Reading a nanobody interface through its mutants

The target, taken from the protein with UniProt accession Q9FT69: LSTWVAHKDCLVLAATGSGKSLCFQIPALLTGKVVVVISPLISLMHDQCLKLSRHKVSACFLGSGQLDNCIEEKAMQGMYQIIYVCPETVVRLIKPLQKLAKTHGIALFAIDEAHCVSKWGHDFRPHYRKLSVLRENFCASNLEFLEYDVPIMALTATATVNVQEDILESLHLSKET

The starting binder, a nanobody of 121 residues: QLQLVETGGGLVKPGGSLRLSCVVSGFTFSSYNMAWVRQAPGKELEWVSSIQPSGGTIYYKDSVKGRFTISTDNAKNTLYLQMSSLKPEDTAVYYCARYSKDYMRTMWDYWGQGTQVTVSS

Predicted starting complex, target first:
Amino acid sequence: LSTWVAHKDCLVLAATGSGKSLCFQIPALLTGKVVVVISPLISLMHDQCLKLSRHKVSACFLGSGQLDNCIEEKAMQGMYQIIYVCPETVVRLIKPLQKLAKTHGIALFAIDEAHCVSKWGHDFRPHYRKLSVLRENFCASNLEFLEYDVPIMALTATATVNVQEDILESLHLSKET
Amino acid sequence: QLQLVETGGGLVKPGGSLRLSCVVSGFTFSSYNMAWVRQAPGKELEWVSSIQPSGGTIYYKDSVKGRFTISTDNAKNTLYLQMSSLKPEDTAVYYCARYSKDYMRTMWDYWGQGTQVTVSS
């Protein structure tokens, strides 16, 4: 968790219900920059947006299950502090997200349910293995307006050592220590 | 005045059926996407189903797919949720909600008062 303050990637292992989502919600509130959250299921994204709506936090979700074709454009214009996206959608949106990072800033990418990247886990989802494009496309060496790489925070409630190593390798994340 | 009024809740045994209705007034019903959302006692709000009345696109939460059917009658400004094969875990207050077109705010802007559905033997 301290790794995000130092602008470094991290892997968060936290029990379900332990406030794991605060790890990515607080950076949005503290910086005023956008946080992009990758989530595997429309019901999970919907429920998160419902919770944030009750607290008057500006949030949306993009991808499968979104009925309003205008929300994607508005999100890329910086209208929402927290943007939930499914894995296949974020890959499609790399270029608009680079523009958003320039105009409004992106505080971090949060990859929720990160164990979905691993075939050794119980919930493998093939599109999660493509998320290494986030590291590749949001590094300071490739985007002149970035002072630092946009941090990537991977989050999961449980992961064996094999799953943890697969997460780090597949997403191109360095070990914290 | 803009209103969303849910009816049709009640007590039903497991395996039973109910149909919820949400009558809206004060806005052009067919212009807004609509949802059913529920809250069990002591739990967080949970999205159930969404519908685009103008285009017919429908989404369901996986746990209700095949058991619940969302629909509209645009002439009557009414949103429906047909619930079948009800389970005790479906016990909740059910709300209809309107998706916002104010993209600088939350995704939902108006809610009904809710109708109680209780599934128990």

Residues are numbered sequentially along each chain, without an antibody numbering scheme. The site on the target includes a helix bearing His46, Cys49 and Leu50, a strand from Ala59 to Phe61, and a loop from Ser64 to Asn69. The binder meets the helix with its framework and CDR3, the strand with CDR3, and the loop mainly with CDR2. None of these binders has been made or tested, so all structures and binding effects are predictions.

1. Binder Tyr59, in CDR2, rests against target Gly65 and Leu67, while Arg105, in CDR3, only grazes target Ser58 and Tyr80. Does the Y59K/R105W mutant show enhanced predicted affinity over the starting design? No, it is diminished. The mutant cannot be placed reliably on the target, so its contacts are unknown, and neither replacement can be blamed alone.

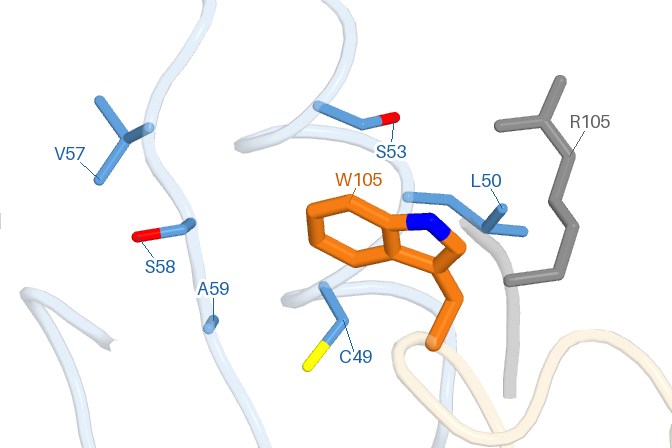
R105W near target Cys49, Leu50, Ser53 and Ser58, with the old side chain gray, the new one orange and target residues blue. These views use one predicted model apiece and draw its polar contacts as dashes; the text goes by what most predictions agree on, which may be fewer bonds.

2. Y59S/Y99H changes the same binder Tyr59 along with Tyr99, a CDR3 residue that hydrogen-bonds to target His46. Should this pair go into affinity maturation? No; it is predicted to undermine binding relative to the start. No trustworthy structure emerges. Serine may cover too little of the target loop, or the shorter histidine may fail to reach His46.

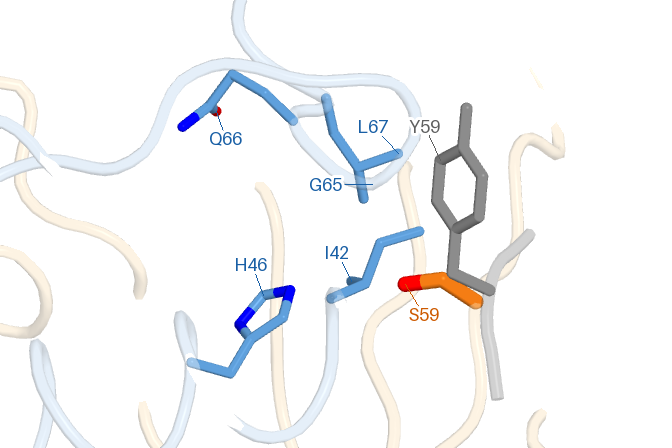
Y59S beside target Ile42, His46, Gly65, Gln66 and Leu67.

3. Binder Trp108, in CDR3, lies against His46, Cys49 and Leu50 of the target helix. What does Y59Q/W108Q, which replaces both it and Tyr59, mean for target engagement? The prediction is weaker engagement, so the start remains the best design so far. The new arrangement is uncertain, but trading two aromatic rings for polar amides plausibly sacrifices nonpolar packing.

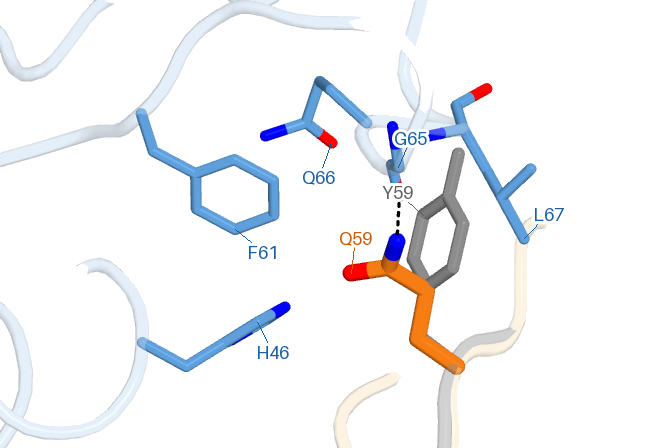
Y59Q with target His46, Phe61, Gly65, Gln66 and Leu67.

4. Binder Thr57 touches target Leu67, as Tyr59 does. How does T57R/Y59N affect the binder's affinity? Predicted affinity increases, and both replacements are carried forward. Arg57 keeps the Leu67 contact and hydrogen-bonds to the backbone of target Ser64 and Gln66. Asn59 touches target Ile42 and bonds to the Gly65 backbone, while binder Asn33 gains a bond to the Leu67 backbone. Loops often leave backbone groups free for polar partners, which may explain the gain, though the two replacements cannot be credited separately.

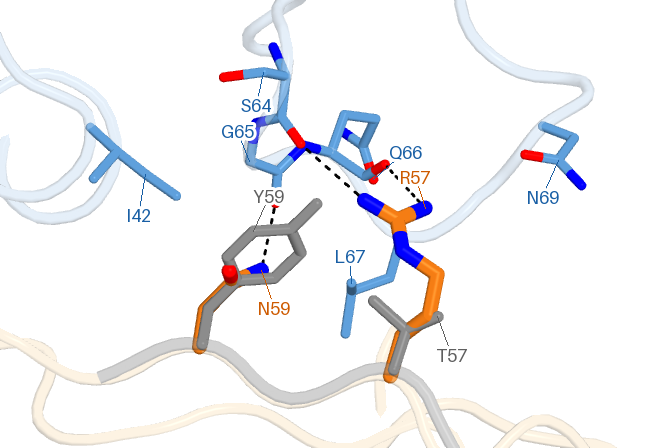
T57R/Y59N among target Ile42, Ser64, Gly65, Gln66, Leu67 and Asn69.

5. W108K puts lysine where the binder's tryptophan covers target His46, Cys49 and Leu50. Is affinity enhanced over the best design so far? No, computed affinity is greatly diminished, and the replacement is dropped. There is no dependable model of the complex, but a charged amine is probably costly to bury against this largely nonpolar patch.

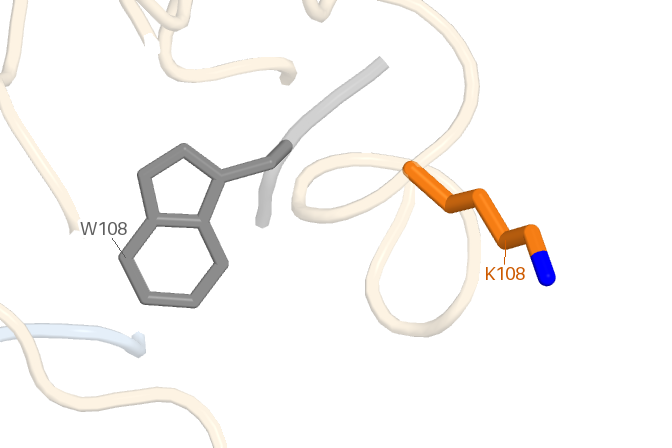
W108K on the binder, with no target residue drawn.

6. Binder Met107, in CDR3, nestles among target Cys49, Cys60, Phe61 and Ile71. Does M107V belong in a maturation round? No; it is expected to undermine binding severely, so methionine stays. Valine's contacts cannot be established. Being short and branched near the backbone, it probably cannot reach between the target's helix and strand as flexible methionine does.

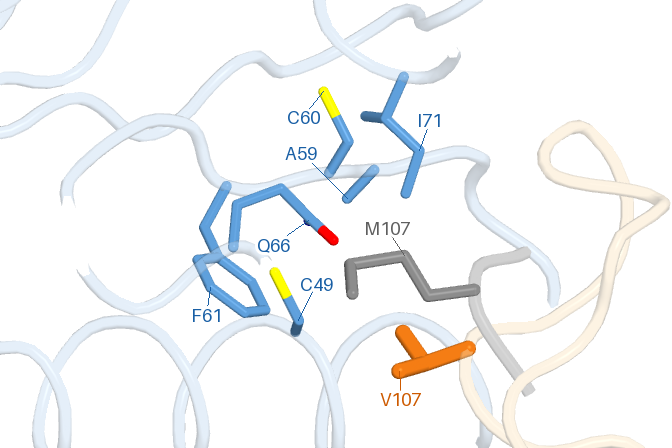
M107V with target Cys49, Ala59, Cys60, Phe61, Gln66 and Ile71.

7. W108L gives the binder a leucine in place of the tryptophan on target His46, Cys49 and Leu50. What follows for target engagement? It is predicted to be stronger, and this becomes the best design so far. Leu108 touches only Leu50, while binder Tyr99 and Met107 gain packing against His46, and Asn59 against target Gly65. Binder Lys61 loses its salt bridge to target Asp47, and binder Tyr103 loses its contacts with target Tyr80. Unlike lysine or glutamine, leucine keeps the position hydrophobic, and its smaller size than tryptophan may let its neighbors settle onto the helix.

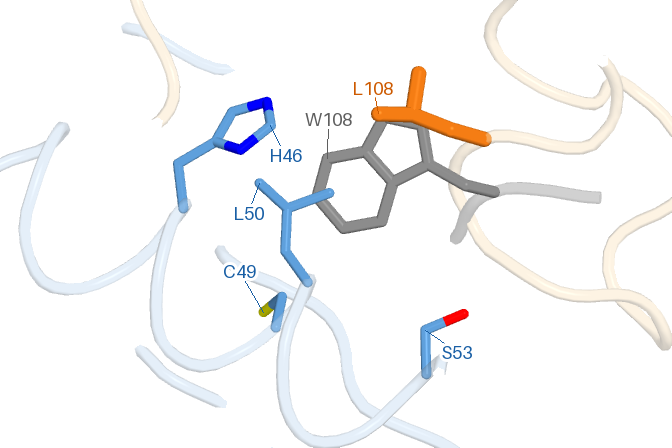
W108L facing target His46, Cys49, Leu50 and Ser53.

8. Binder Asn33 and Asn59 hydrogen-bond to the backbone of target Leu67 and Gly65, respectively. Binder Tyr103 bonds to target Asp68 and touches Cys70, Ile71 and Lys74. What is the effect of N33W/N59V/Y103R on affinity? Modelled affinity decreases sharply, and nothing is kept. The binder's placement is unresolved. Losing both amides that hold the loop could be responsible, as could losing the ring at position 103.

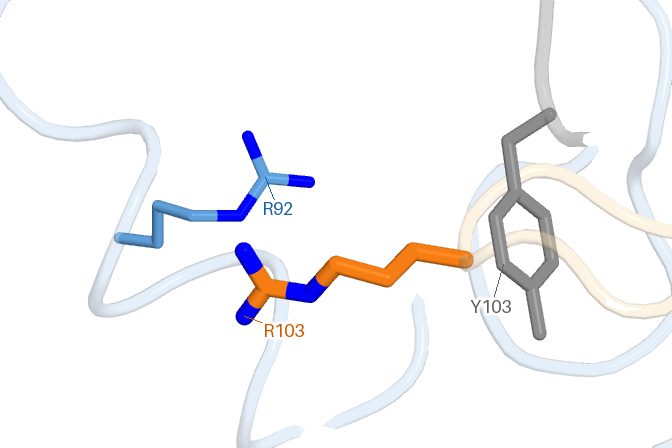
Y103R shown with target Arg92.

9. Binder Ser50, in CDR2, lies at the edge of contact with target His46 and Leu67, while Arg57 bonds to the target's Ser64 backbone and leans on Leu67. Does S50Y/R57L improve on the best design so far? No, its predicted affinity is much diminished. Without a credible structure the cause is conjecture: tyrosine may crowd a small space, and leucine cannot make arginine's hydrogen bond.

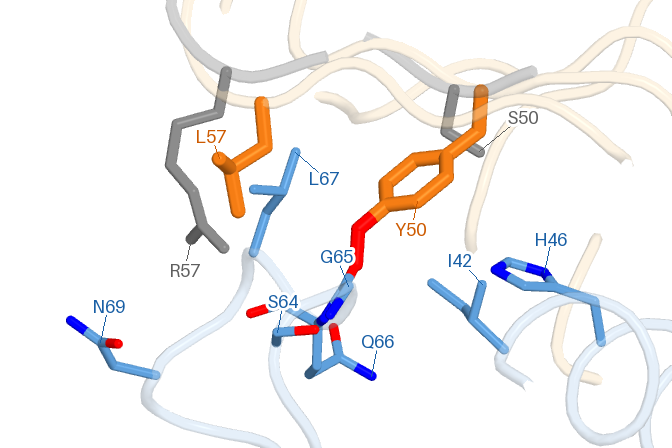
S50Y/R57L near target Ile42, His46, Ser64, Gly65 and Leu67.

10. S50Q/N59S/Y99N alters the binder's lightly engaged Ser50, the Asn59 bonded to target Gly65, and the Tyr99 that both bonds to and presses on target His46. Should these go forward for maturation? No; together they are predicted to undermine binding badly. The new contacts are uncertain. Both mutants that replace Tyr99 fare poorly, which suggests its ring matters, although neither changes it alone.

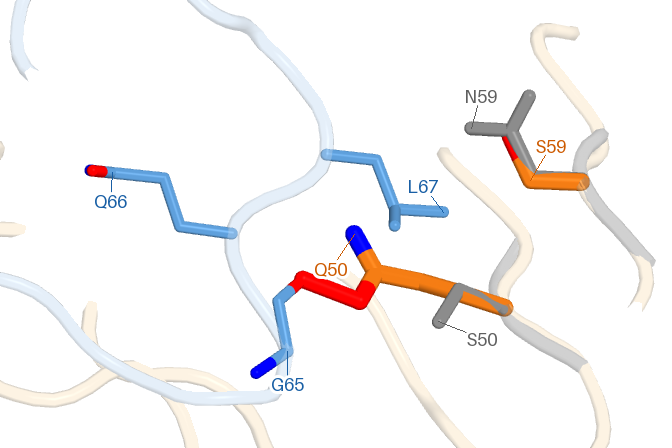
S50Q/N59S beside target Gly65, Gln66 and Leu67.

11. Binder Gln52 hydrogen-bonds to the backbone of target Leu67, Ser50 makes little contact, and Tyr103 sits by target Asp68 and Ile71. What consequence does S50N/Q52N/Y103W have for engagement? The prediction is stronger engagement, and all three are carried forward. Asn50 bonds to the target's Gly65 backbone and touches Leu67, whereas Asn52 only brushes Leu67. Trp103 lies against target Cys60, Phe61, Gln66, Ile71 and Tyr80. Elsewhere, binder Thr106 gains a hydrogen bond to target Ser53, while binder Asn33 and Asn59 lose theirs to the loop. The larger ring's packing may outweigh the lost bonds, but this mutant does not isolate it.

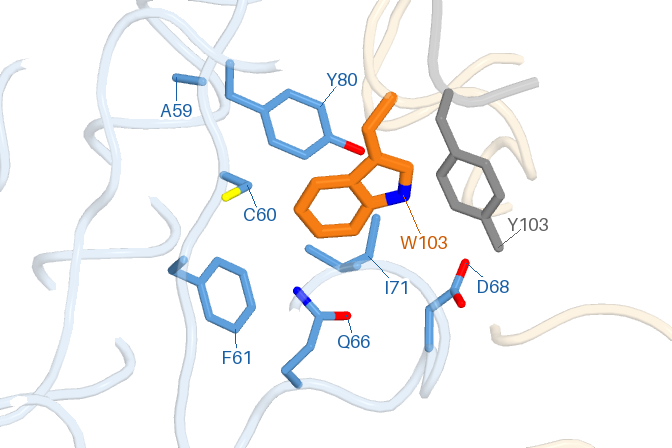
Y103W among target Cys60, Phe61, Gln66, Asp68, Ile71 and Tyr80.

12. N50S restores the binder's serine, removing the amide that bonds to target Gly65 and touches Leu67. How does affinity respond? There is no discernible predicted effect, and Asn50 stays. Ser50 hardly reaches the target, but binder Asn59 regains its bond to the Gly65 backbone, perhaps compensating. The preceding gain therefore probably owes more to Q52N, Y103W or both.

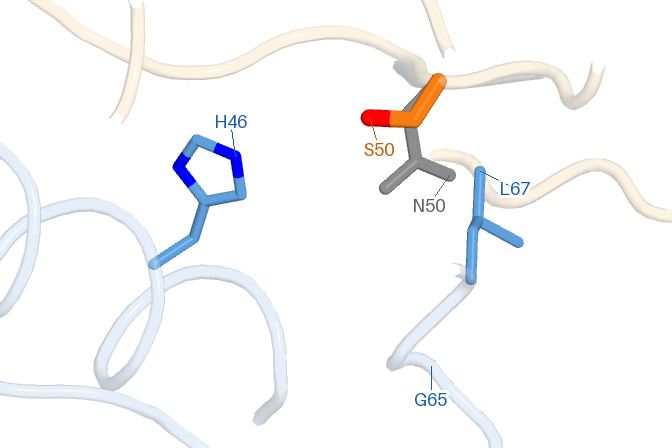
N50S with target His46, Gly65 and Leu67.

13. Binder Asn59 now simply rests on target Gly65. Does the N59E mutant show enhanced affinity over the best design so far? No, computed affinity is comparable, and asparagine is retained. Glu59 makes the same contact, suggesting that in this setting the position tolerates a longer, charged side chain.

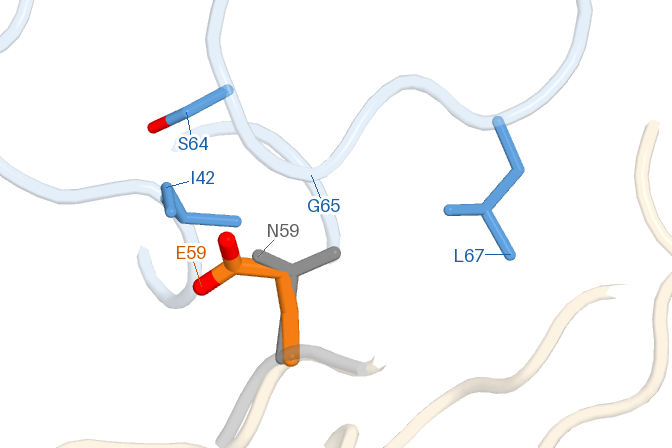
N59E near target Ile42, Ser64, Gly65 and Leu67.

14. N50F puts an aromatic ring where binder Asn50 meets target Gly65 and Leu67. Should it enter affinity maturation? No; it is predicted to undermine binding greatly, and no reliable complex results. Since serine gives up the same hydrogen bond without apparent cost, the likelier problem is nonpolar bulk beside the loop backbone, in keeping with the mutant containing S50Y.

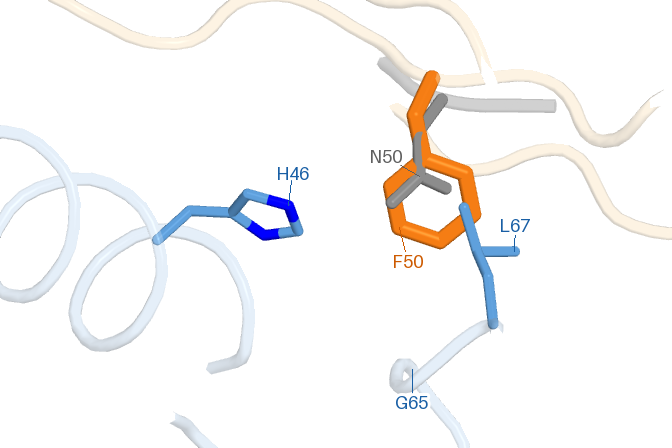
N50F beside target His46, Gly65 and Leu67.

The best design overall is mutant 11, which differs from the start by S50N/Q52N/T57R/Y59N/Y103W/W108L. It is predicted to bind far better than the start, and its interface is modelled with confidence.

Its sequence: QLQLVETGGGLVKPGGSLRLSCVVSGFTFSSYNMAWVRQAPGKELEWVSNINPSGGRINYKDSVKGRFTISTDNAKNTLYLQMSSLKPEDTAVYYCARYSKDWMRTMLDYWGQGTQVTVSS

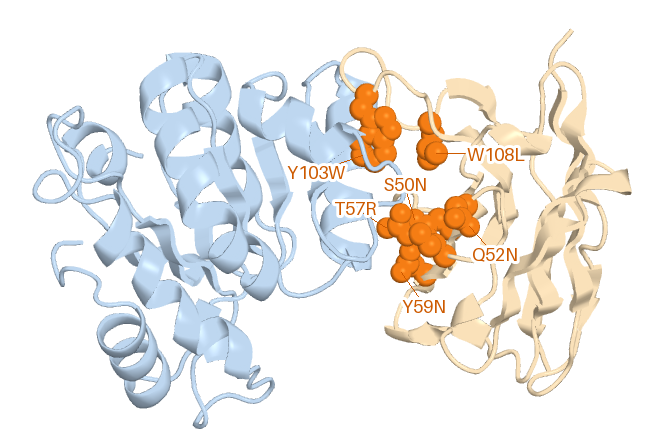
The whole final complex, with the target pale blue, the binder pale orange and the side chains that differ from the start as orange spheres.

Against the target's helix and strand, the predictions favor hydrophobic side chains of suitable shape: leucine at binder position 108 on target Leu50, a long, flexible methionine at 107 and, less certainly, tryptophan at 103. Binder Tyr99 on target His46 appears worth keeping. Framework residues Glu44, Leu45, Trp47 and Trp111 also meet the helix, though no mutant probes them.

Along the target loop, the predictions favor polar side chains that can bond to backbone, such as binder Arg57, which arrives together with Asn59. In the final setting, binder position 50 suits a small asparagine or serine, and 59 accepts asparagine or glutamate. They argue against a bulky ring at 50, a short, branched valine at 107 and a charged lysine at 108.